The starting design is an antibody Fv modelled against a type II toxin-antitoxin system HicA family toxin from Nitrososphaerota.

Target: MSLRNHDWGDIVKVLTNHFGFRVDRQKGDHDMLIHDQSRRYTTVPRHNPVKERTLKTIHFQTALEPEEFLKFV

Starting design: VH: EVQLLESGGGLVQPGGSLRLSCAASGFTISSSIMSWVRQAPGKGLEWVSAIFSYGDSTYYADSVKGRFTISRDNSKNTLYLQMNSLRAEDTAVYYCVKFLTRWRGGKLEESSSWGRGTTVTVSS VL: QSVLTQPPSVSEAPGQRVTIACSGSSSDIGRSSVSWYQQLPGKAPTLLIYYNNNRASGVSDRFSGSKSGTSASLAISGLQSEDEADYYCAAKDNIRMRWVFGGGTKVTVL

Computed backbone of the complex, before any changes:
């Protein structure tokens, strides 16, 4: 199971509701999310489909494995 | 209990190849970020490579890029490092490392588990 | 040469406090979190601190971490002989998509 089967809104909701990220700002057509204690950032585009390269970057920046992430989708 | 056991180290000539293995138990290797970290004799830690479960995304230090390949075999619960075109500066103890980020108690937590290492010596 | 810079060694008497500096850049410490690892003589490293200032499970509250800008610090209070080890800071470089370590600091208890 992978994130590419989920829209950008679902990705933002899981990060904010279940992993402690918050939307720090919107920049153009992207939401910038931050985890305040760790200072980790990631950027989620506000359009579908979310490209594979973007999903790879989100996983790297959050260090969240799909198993942990997809429990909440 | 998480356990990581490295093997495949040894003495090899410059330009040679070795494949390191890391047998994992106590968790499913496909569900974690797995990494190799090395330590040359009397020196500090150097990150070498990592593999994420998403799309088997792989990352490498500049010093090994193009020469080393990280991979895993989920059916054997084993991580690998294929090392080609070995150089004297690759001489080190190589550690297999599990990194985990998980939601626990309303917070994100990180943990790591390290194997005991396997020694690679590249010498004429 | 390590990407993150640490002093090679620090020493103090038992019961005292030591601090270990770790200097990085905007692409690593400035854009990510800092972890600290302890390596006892002859052993593999173990995680002490993650997310700048969170202690890993089972780690004494004598260890604390902090981060400011592109620099981080590990402090050990109430120094004990079992704290003699090498200590490494680590971070992710979010521009180059890689992990980076400091060169390590040997702590000696006098």
């Amino acid at each position: 199971m992978s994130l590419r089967n989920h829209d950008w809104g679902d990705i933002v909701k899981v990060l904010t509701n279940h992993f402690g990220f918050r939307v720090d700002r919107q920049k153009g057509d992207h939401d910038m999310l931050i985890h305040d204690q760790s200072r980790r950032y990631t950027t989620v585009p506000r359009h579908n489909p979310v490209k594979e390269r973007t999903l790879k970057t989100i996983h790297f920046q959050t260090a969240l494995e799909p198993e942990e992430f997809l429990k909440f989708v | 209990e998480v356990q990581l056991l490295e093997s495949g180290g040894g003495l090899v000539q410059p330009g040679g190849s070795l494949r390191l293995s890391c047998a994992a138990s106590g968790f499913t290797i496909s569900s974690s970020i797995m990494s190799w970290v090395r330590q040359a004799p009397g020196k500090g830690l150097e990150w070498v490579s990592a593999i994420f479960s998403y799309g088997d995304s792989t990352y490498y230090a500049d010093s090994v890029k193009g020469r080393f390949t990280i991979s895993r075999d989920n059916s054997k619960n084993t991580l690998y490092l294929q090392m080609n075109s070995l150089r004297a500066e690759d001489t080190a103890v190589y550690y297999c490392v599990k990194f985990l980020t998980r939601w626990r108690g309303g917070k994100l937590e990180e943990s790591s588990s390290w194997g005991r290492g396997t020694t690679v010596t590249v010498s004429s | 040469q390590s990407v993150l810079t640490q002093p090679p060694s620090v020493s103090e008497a038992p019961g005292q406090r030591v601090t270990i500096a770790c200097s990085g850049s905007s692409s690593d410490i400035g854009r990510s979190s800092v972890s600290w690892y302890q390596q006892l003589p002859g052993k593999a490293p173990t995680l002490l601190i993650y997310y700048n200032n969170n202690r890993a499970s089972g780690v004494s509250d004598r260890f604390s971490g902090s981060k400011s800008g592109t620099s981080a610090s590990l402090a050990i209070s109430g120094l004990q002989s079992e704290d003699e080890a090498d200590y490494y800071c680590a971070a992710k470089d979010n521009i180059r998509m890689r992990w980076v370590f400091g060169g390590g600091t040997k702590v000696t208890v006098l």

Numbering is sequential along each chain. Heavy-chain Phe52 and Tyr59 join light-chain Met97 and Trp99 around target Phe60, on a helix that heavy-chain Tyr54 also lies against. CDR-H3 reaches target Phe19, His35 and Arg40.

Structures and outcomes are computed, not measured, with each effect inferred from how the predicted interface scores. Each candidate is compared with its parent, the best design so far, and its replacements carry forward only where stated.

What does heavy-chain Ser53Asn + Glu110Phe do, given that Ser53 hydrogen-bonds to target Glu65 and Glu110 forms a salt bridge with target Arg40?

Result: Predicted affinity falls. No reliable pose emerges, but phenylalanine cannot keep the salt bridge, which may contribute.

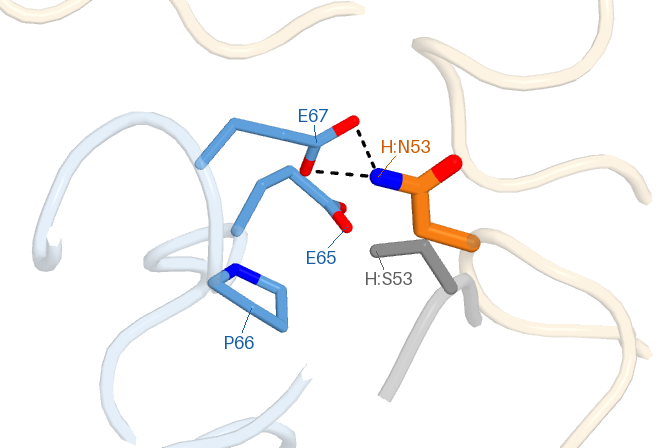
Heavy-chain Ser53Asn near target Glu65, Pro66 and Glu67, with the old side chain gray, the new orange and target residues blue. Each close-up shows one of several predicted models, with close polar atoms joined by dashes; only those that persist from model to model count as bonds in the text.

Heavy-chain Ser32 grazes target Glu65, and heavy-chain Leu108 rests against target Phe19 and His35. How does Ser32Asp + Leu108Phe fare?

Result: It scores about level with the parent. Its placement is too uncertain to assign new contacts.

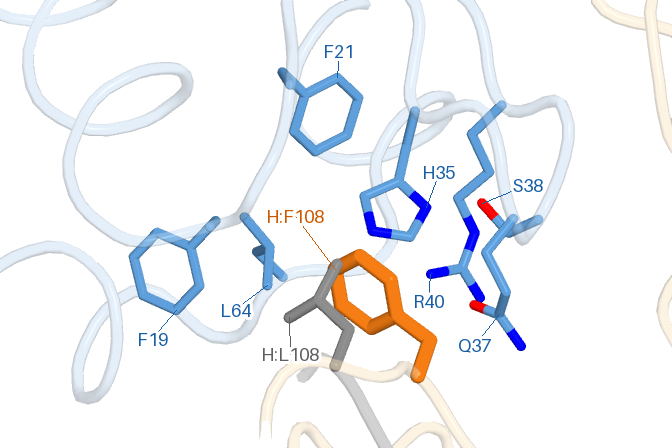
Heavy-chain Leu108Phe near target Phe19, His35 and Arg40.

Heavy-chain Tyr54 covers target Leu55, Lys56, His59 and Pro66 and hydrogen-bonds to Glu52. Light-chain Lys92 bonds to the target's Phe60 backbone, near like-charged Arg40. What follows from Tyr54Leu + Lys92Gln?

Result: Predicted affinity hardly moves. Leu54 keeps only target Pro66, while Gln92 retains the backbone bond and adds a hydrogen bond to target Arg40. Relieved repulsion may offset the lost packing.

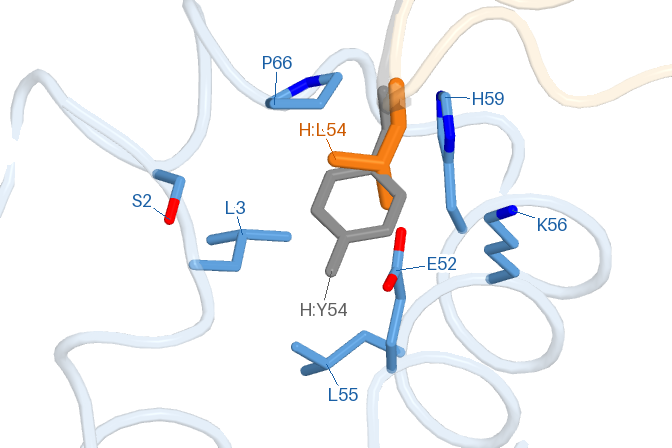
Heavy-chain Tyr54Leu near target Glu52, His59 and Pro66.

What about heavy-chain Glu110Asp + light-chain Arg98Leu, where the glutamate pairs with target Arg40 and the arginine skims target Phe60?

Result: The predicted effect is roughly neutral. Aspartate preserves the negative charge, though there is no dependable pose to confirm a salt bridge.

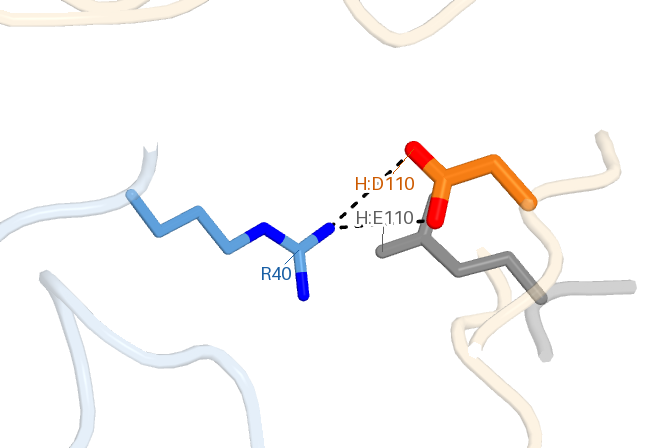
Heavy-chain Glu110Asp beside target Arg40.

Consider heavy-chain Ser32Lys + Thr101Ser + Glu110Asp + light-chain Met97Leu. On the target, the old residues respectively brush Glu65, bond to the Ala63 backbone, pair with Arg40, and touch Thr57 and Phe60. What happens?

Result: The score is essentially unchanged. Lys32 forms a salt bridge with target Glu65, Ser101 and Asp110 engage target Arg40, and Leu97 keeps target Phe60. Heavy-chain Ile33 and Ser53 lose their hydrogen bonds to Glu65, perhaps cancelling the gains.

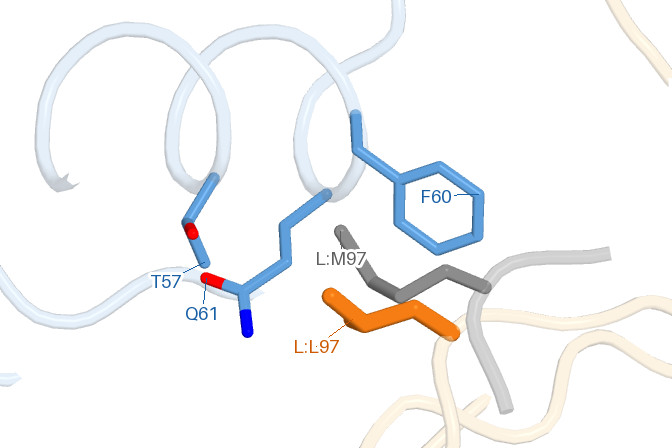
Light-chain Met97Leu near target Thr57, Phe60 and Gln61.

Light-chain Met97 and Trp99 both press against target Phe60, with Met97 also reaching target Thr57. How does Met97Leu + Trp99Tyr compare?

Result: This candidate is expected to be a stronger binder and becomes the parent. Both positions keep their partners, and the light-chain Asn94 backbone gains a hydrogen bond to target Gln61. The loop may fit the helix better, but neither replacement can be credited alone.

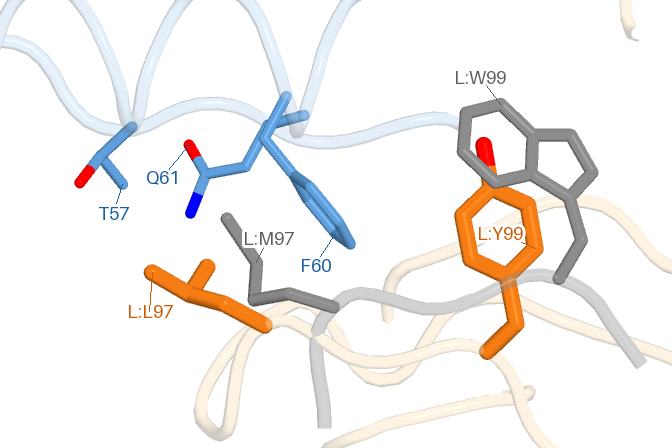
Light-chain Met97Leu + Trp99Tyr near target Thr57, Phe60 and Gln61.

Heavy-chain Ser53 now hydrogen-bonds to target His59 and Glu65, while light-chain Asn94 meets target Gln61. What comes of Ser53Gly + Asn94Phe?

Result: The predicted effect is negative, and the pose is unresolved. Glycine lacks the hydroxyl that serine offers its polar neighbours, one plausible cost.

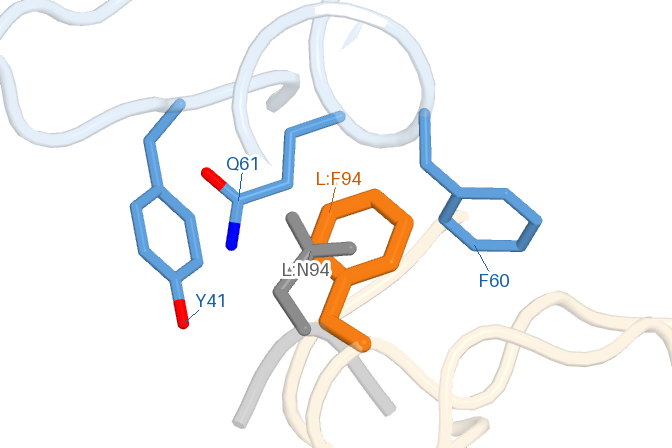
Light-chain Asn94Phe near target Tyr41, Phe60 and Gln61.

How does heavy-chain Tyr54Pro + light-chain Arg98Lys perform, when the tyrosine spans target Leu3, Glu52, His59 and Pro66 and the arginine only grazes target Phe60?

Result: It is inferior by the score, with no trustworthy placement. Proline removes the aromatic ring and constrains the backbone, either of which could unsettle CDR-H2.

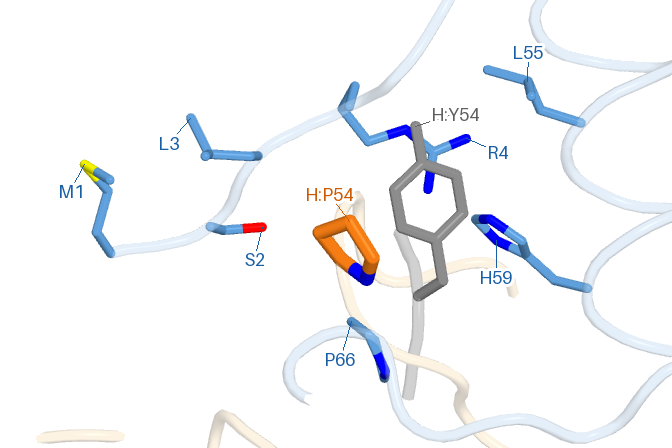
Heavy-chain Tyr54Pro near target Leu3, Leu55, His59 and Pro66.

Light-chain Tyr51 touches target Ser38 and hydrogen-bonds to target Arg40, and light-chain Asn94 lies against target Gln61. What is the effect of Tyr51Phe + Asn94Leu?

Result: A weaker binder is expected. Both replacements strip hydrogen-bonding groups from a polar region, a possible cause that the uncertain pose cannot confirm.

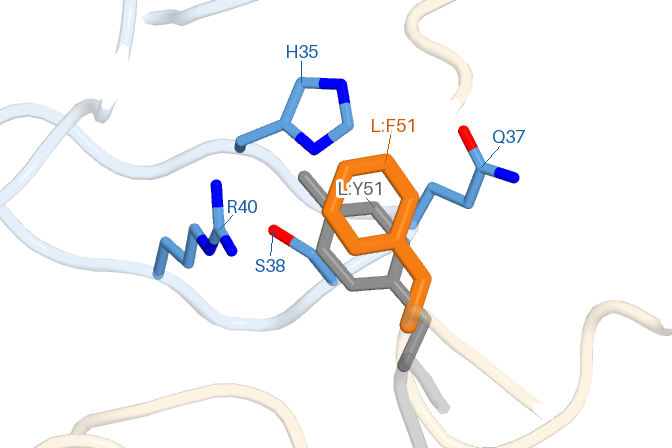
Light-chain Tyr51Phe near target Gln37, Ser38 and Arg40.

Heavy-chain Leu108 contacts target His35, and light-chain Lys92 holds the target's Phe60 backbone near Arg40. Where does Leu108Thr + Lys92Arg lead?

Result: Predicted affinity rises sharply, and both replacements carry forward. Thr108 keeps target His35 and bonds through its backbone to Gln37, while the heavy-chain Gly106 backbone bonds to His35. Arg92 lies against target Arg40 despite their like charges, as flat guanidinium groups can. Either that packing or a better-seated CDR-H3 could explain the gain.

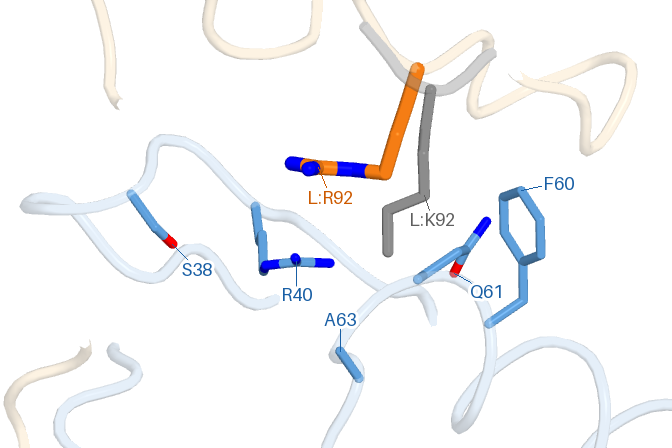
Light-chain Lys92Arg near target Arg40, Phe60 and Gln61.

Take heavy-chain Phe52Trp + Tyr54Phe + Gly105Asp + light-chain Ser33Ala. On the target, the old residues respectively touch His59 and Phe60, bond to Glu52 and the Leu3 backbone, skim His18 and Phe19, and bond to the Ser38 backbone. How does this candidate rank?

Result: It is inferior by the score. Trp52 adds target Ala63, but Phe54 leaves the helix carrying target Glu52, Asp105 finds no steady partner, and Ala33 keeps only target Arg39. Losing the hydroxyls and their hydrogen bonds probably hurts.

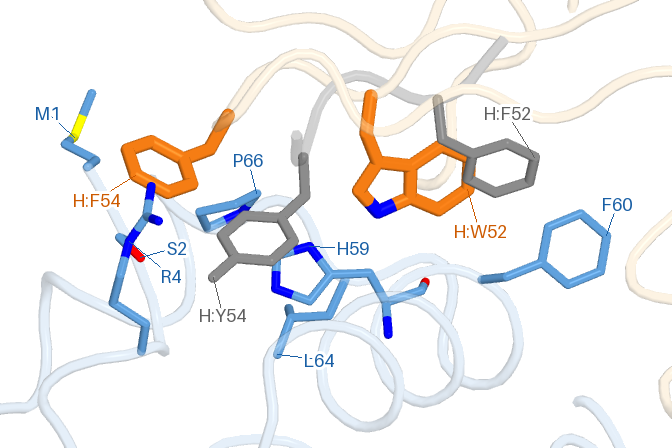
Heavy-chain Tyr54Phe + Phe52Trp near target Arg4, His59, Phe60 and Pro66.

With heavy-chain Ser53 bonded to target Glu65 and light-chain Arg98 at the edge of target Phe60, what does Ser53Tyr + Arg98Glu bring?

Result: The predicted effect is negative. Tyr53 trades target Glu65 for His59 and Pro66, heavy-chain Phe52 loses His59, and Glu98 stays peripheral. The added ring may crowd its neighbours.

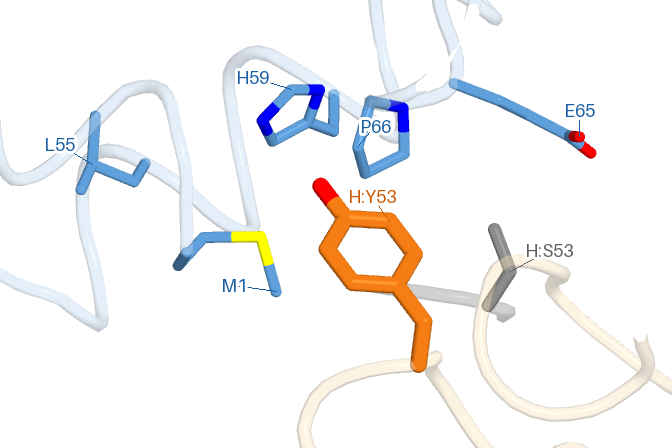
Heavy-chain Ser53Tyr near target His59, Glu65 and Pro66.

Heavy-chain Gly55 just reaches target Lys56, and light-chain Asn94 hydrogen-bonds with target Tyr41 and Gln61. What happens with Gly55Ala + Asn94Arg?

Result: Predicted affinity falls steeply. Ala55 makes only glancing contacts, Arg94 keeps its partners but loses the Gln61 bond, and heavy-chain Tyr54 loses its bond to target Leu3. These changes hardly explain so large a drop; CDR-H2 may need a backbone shape that glycine allows.

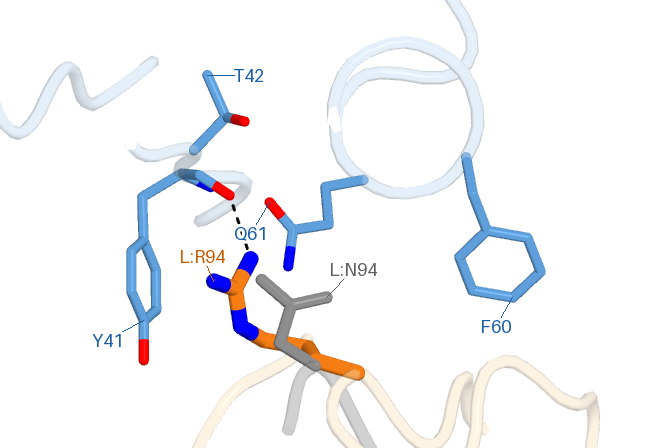
Light-chain Asn94Arg near target Tyr41 and Gln61.

What results from heavy-chain Ile33Ala + Gly106Arg + light-chain Asp93Asn + Tyr99Trp? Ile33 touches target Ala63, the Gly106 backbone bonds to target His35, and target Phe60 meets Tyr99 and, faintly, Asp93.

Result: The candidate is superior by the score and becomes the parent. Arg106 keeps the backbone bond, lies along target Phe19 and Gly20, and hydrogen-bonds to the backbones of target Thr16 and Asn17. Ala33 and Asn93 make little contact, and Trp99 keeps target Phe60. Arginine suits the exposed carbonyls at a helix end, making it a likely contributor, though its effect is not isolated.

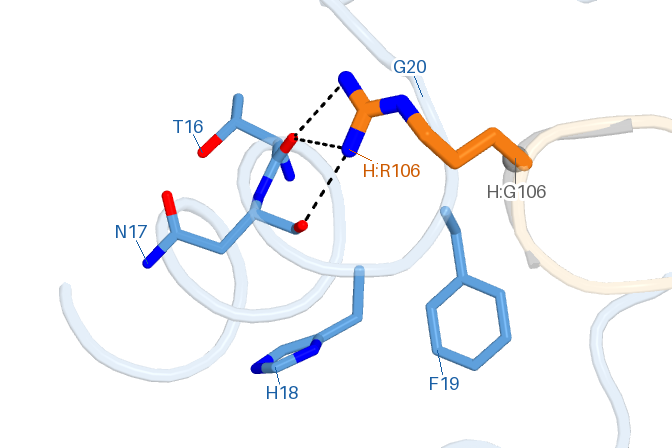
Heavy-chain Gly106Arg near target Thr16, Asn17, Phe19 and Gly20.

Heavy-chain Arg106 holds that helix end, heavy-chain Phe52 touches target His59 and Phe60, heavy-chain Thr108 bonds to target Gln37, and light-chain Arg92 meets target Arg40 and Phe60. What does Phe52Gln + Arg106Gly + Thr108Leu + Arg92Pro do?

Result: A much weaker binder is expected. Gln52 loses target His59, Gly106 and Leu108 contact only target His35, and Pro92 has no lasting partner. The cost is probably spread across these sites.

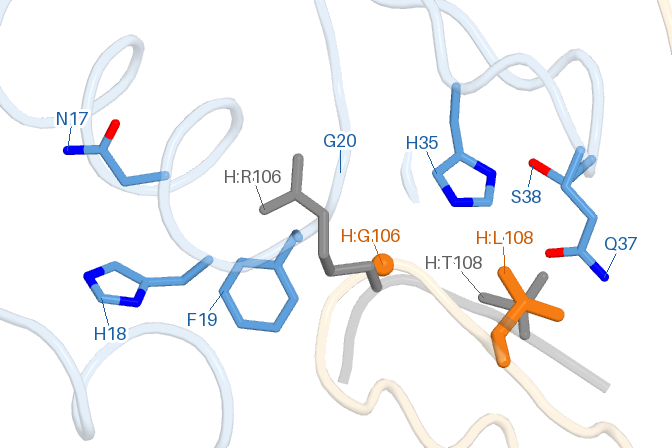
Heavy-chain Arg106Gly + Thr108Leu near target Asn17, Phe19, His35 and Gln37.

Heavy-chain Tyr54 lies along the target helix, bonding to target Glu52 and Leu3, while heavy-chain Lys107 touches target Gln37. How does Tyr54Asp + Lys107Asn turn out?

Result: Predicted affinity falls. Asn107 keeps its partner, but Asp54 reaches only target Pro66. A short, charged side chain seems poorly suited to the surface the ring covers.

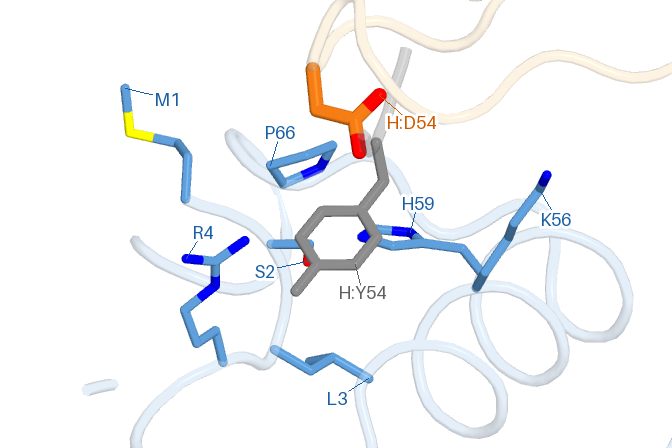
Heavy-chain Tyr54Asp near target Leu3, Lys56, His59 and Pro66.

What about heavy-chain Tyr54Asp + Phe99His, which replaces that same tyrosine and a phenylalanine with no consistent target contact?

Result: The predicted effect is again negative. Asp54 keeps only target Pro66, and His99 gains no partner. Aspartate is common to both candidates, which points to it as the likely cause.

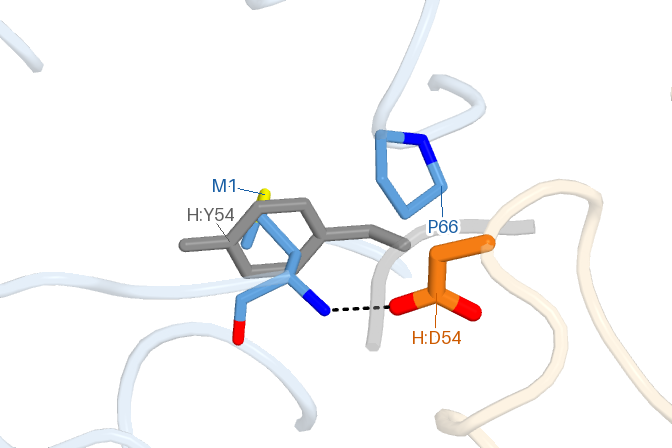
Heavy-chain Tyr54Asp near target Met1 and Pro66, with the parent laid onto the new pose.

Heavy-chain Trp103 nestles among target Phe19, Phe21, His35 and Leu64 and bonds to the Ala63 backbone, while heavy-chain Gly105 brushes target His18 and Phe19. What follows from Trp103Thr + Gly105Ser?

Result: The candidate is far inferior by the score. Thr103 retains only target Phe19, and Ser105 scarcely reaches target His18. Threonine is probably too small for this largely hydrophobic patch, though losing glycine may also matter.

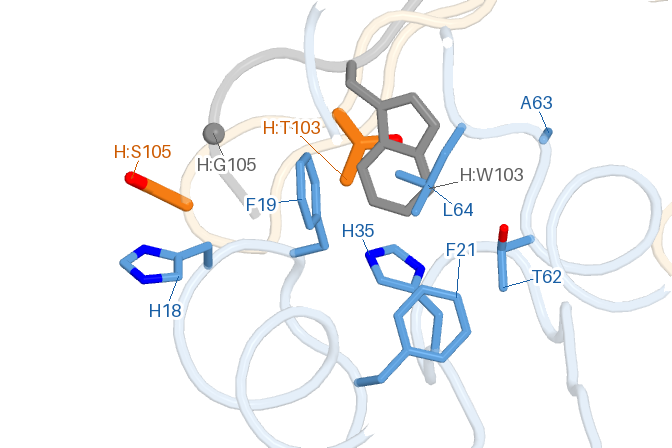
Heavy-chain Trp103Thr + Gly105Ser near target His18, Phe19, Phe21, His35 and Leu64.

The best design overall carries heavy-chain Ile33Ala + Gly106Arg + Leu108Thr and light-chain Lys92Arg + Asp93Asn + Met97Leu, with light-chain Trp99 restored. Its interface is confidently modelled, and it is expected to be a much stronger binder than the starting design.

Final design: VH: EVQLLESGGGLVQPGGSLRLSCAASGFTISSSAMSWVRQAPGKGLEWVSAIFSYGDSTYYADSVKGRFTISRDNSKNTLYLQMNSLRAEDTAVYYCVKFLTRWRGRKTEESSSWGRGTTVTVSS VL: QSVLTQPPSVSEAPGQRVTIACSGSSSDIGRSSVSWYQQLPGKAPTLLIYYNNNRASGVSDRFSGSKSGTSASLAISGLQSEDEADYYCAARNNIRLRWVFGGGTKVTVL

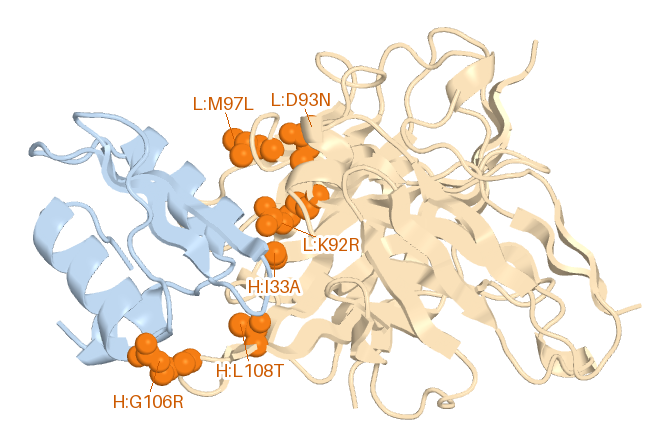
The final complex, with the target pale blue, the binder pale orange and side chains that differ from the start as orange spheres.

Against this target, the predictions favor aromatic and aliphatic cover around target Phe60, supplied by heavy-chain Phe52 and Tyr59 and light-chain Leu97 and Trp99, where tyrosine also serves. They favor a large ring at heavy-chain 103 for the patch around target Phe19, and tyrosine at heavy-chain 54, although leucine is tolerated there alongside light-chain Lys92Gln.

The preferred polar contacts come from heavy-chain Ser53, Arg106 and Thr108 and light-chain Asn94, with light-chain Arg92 and an acid at heavy-chain 110 meeting target Arg40. Because replacements come in groups, each preference is an inference. The predictions argue against shrinking heavy-chain Trp103, putting aspartate or proline at heavy-chain 54, enlarging heavy-chain Ser53 or Gly55, and removing hydroxyls that face polar parts of the target.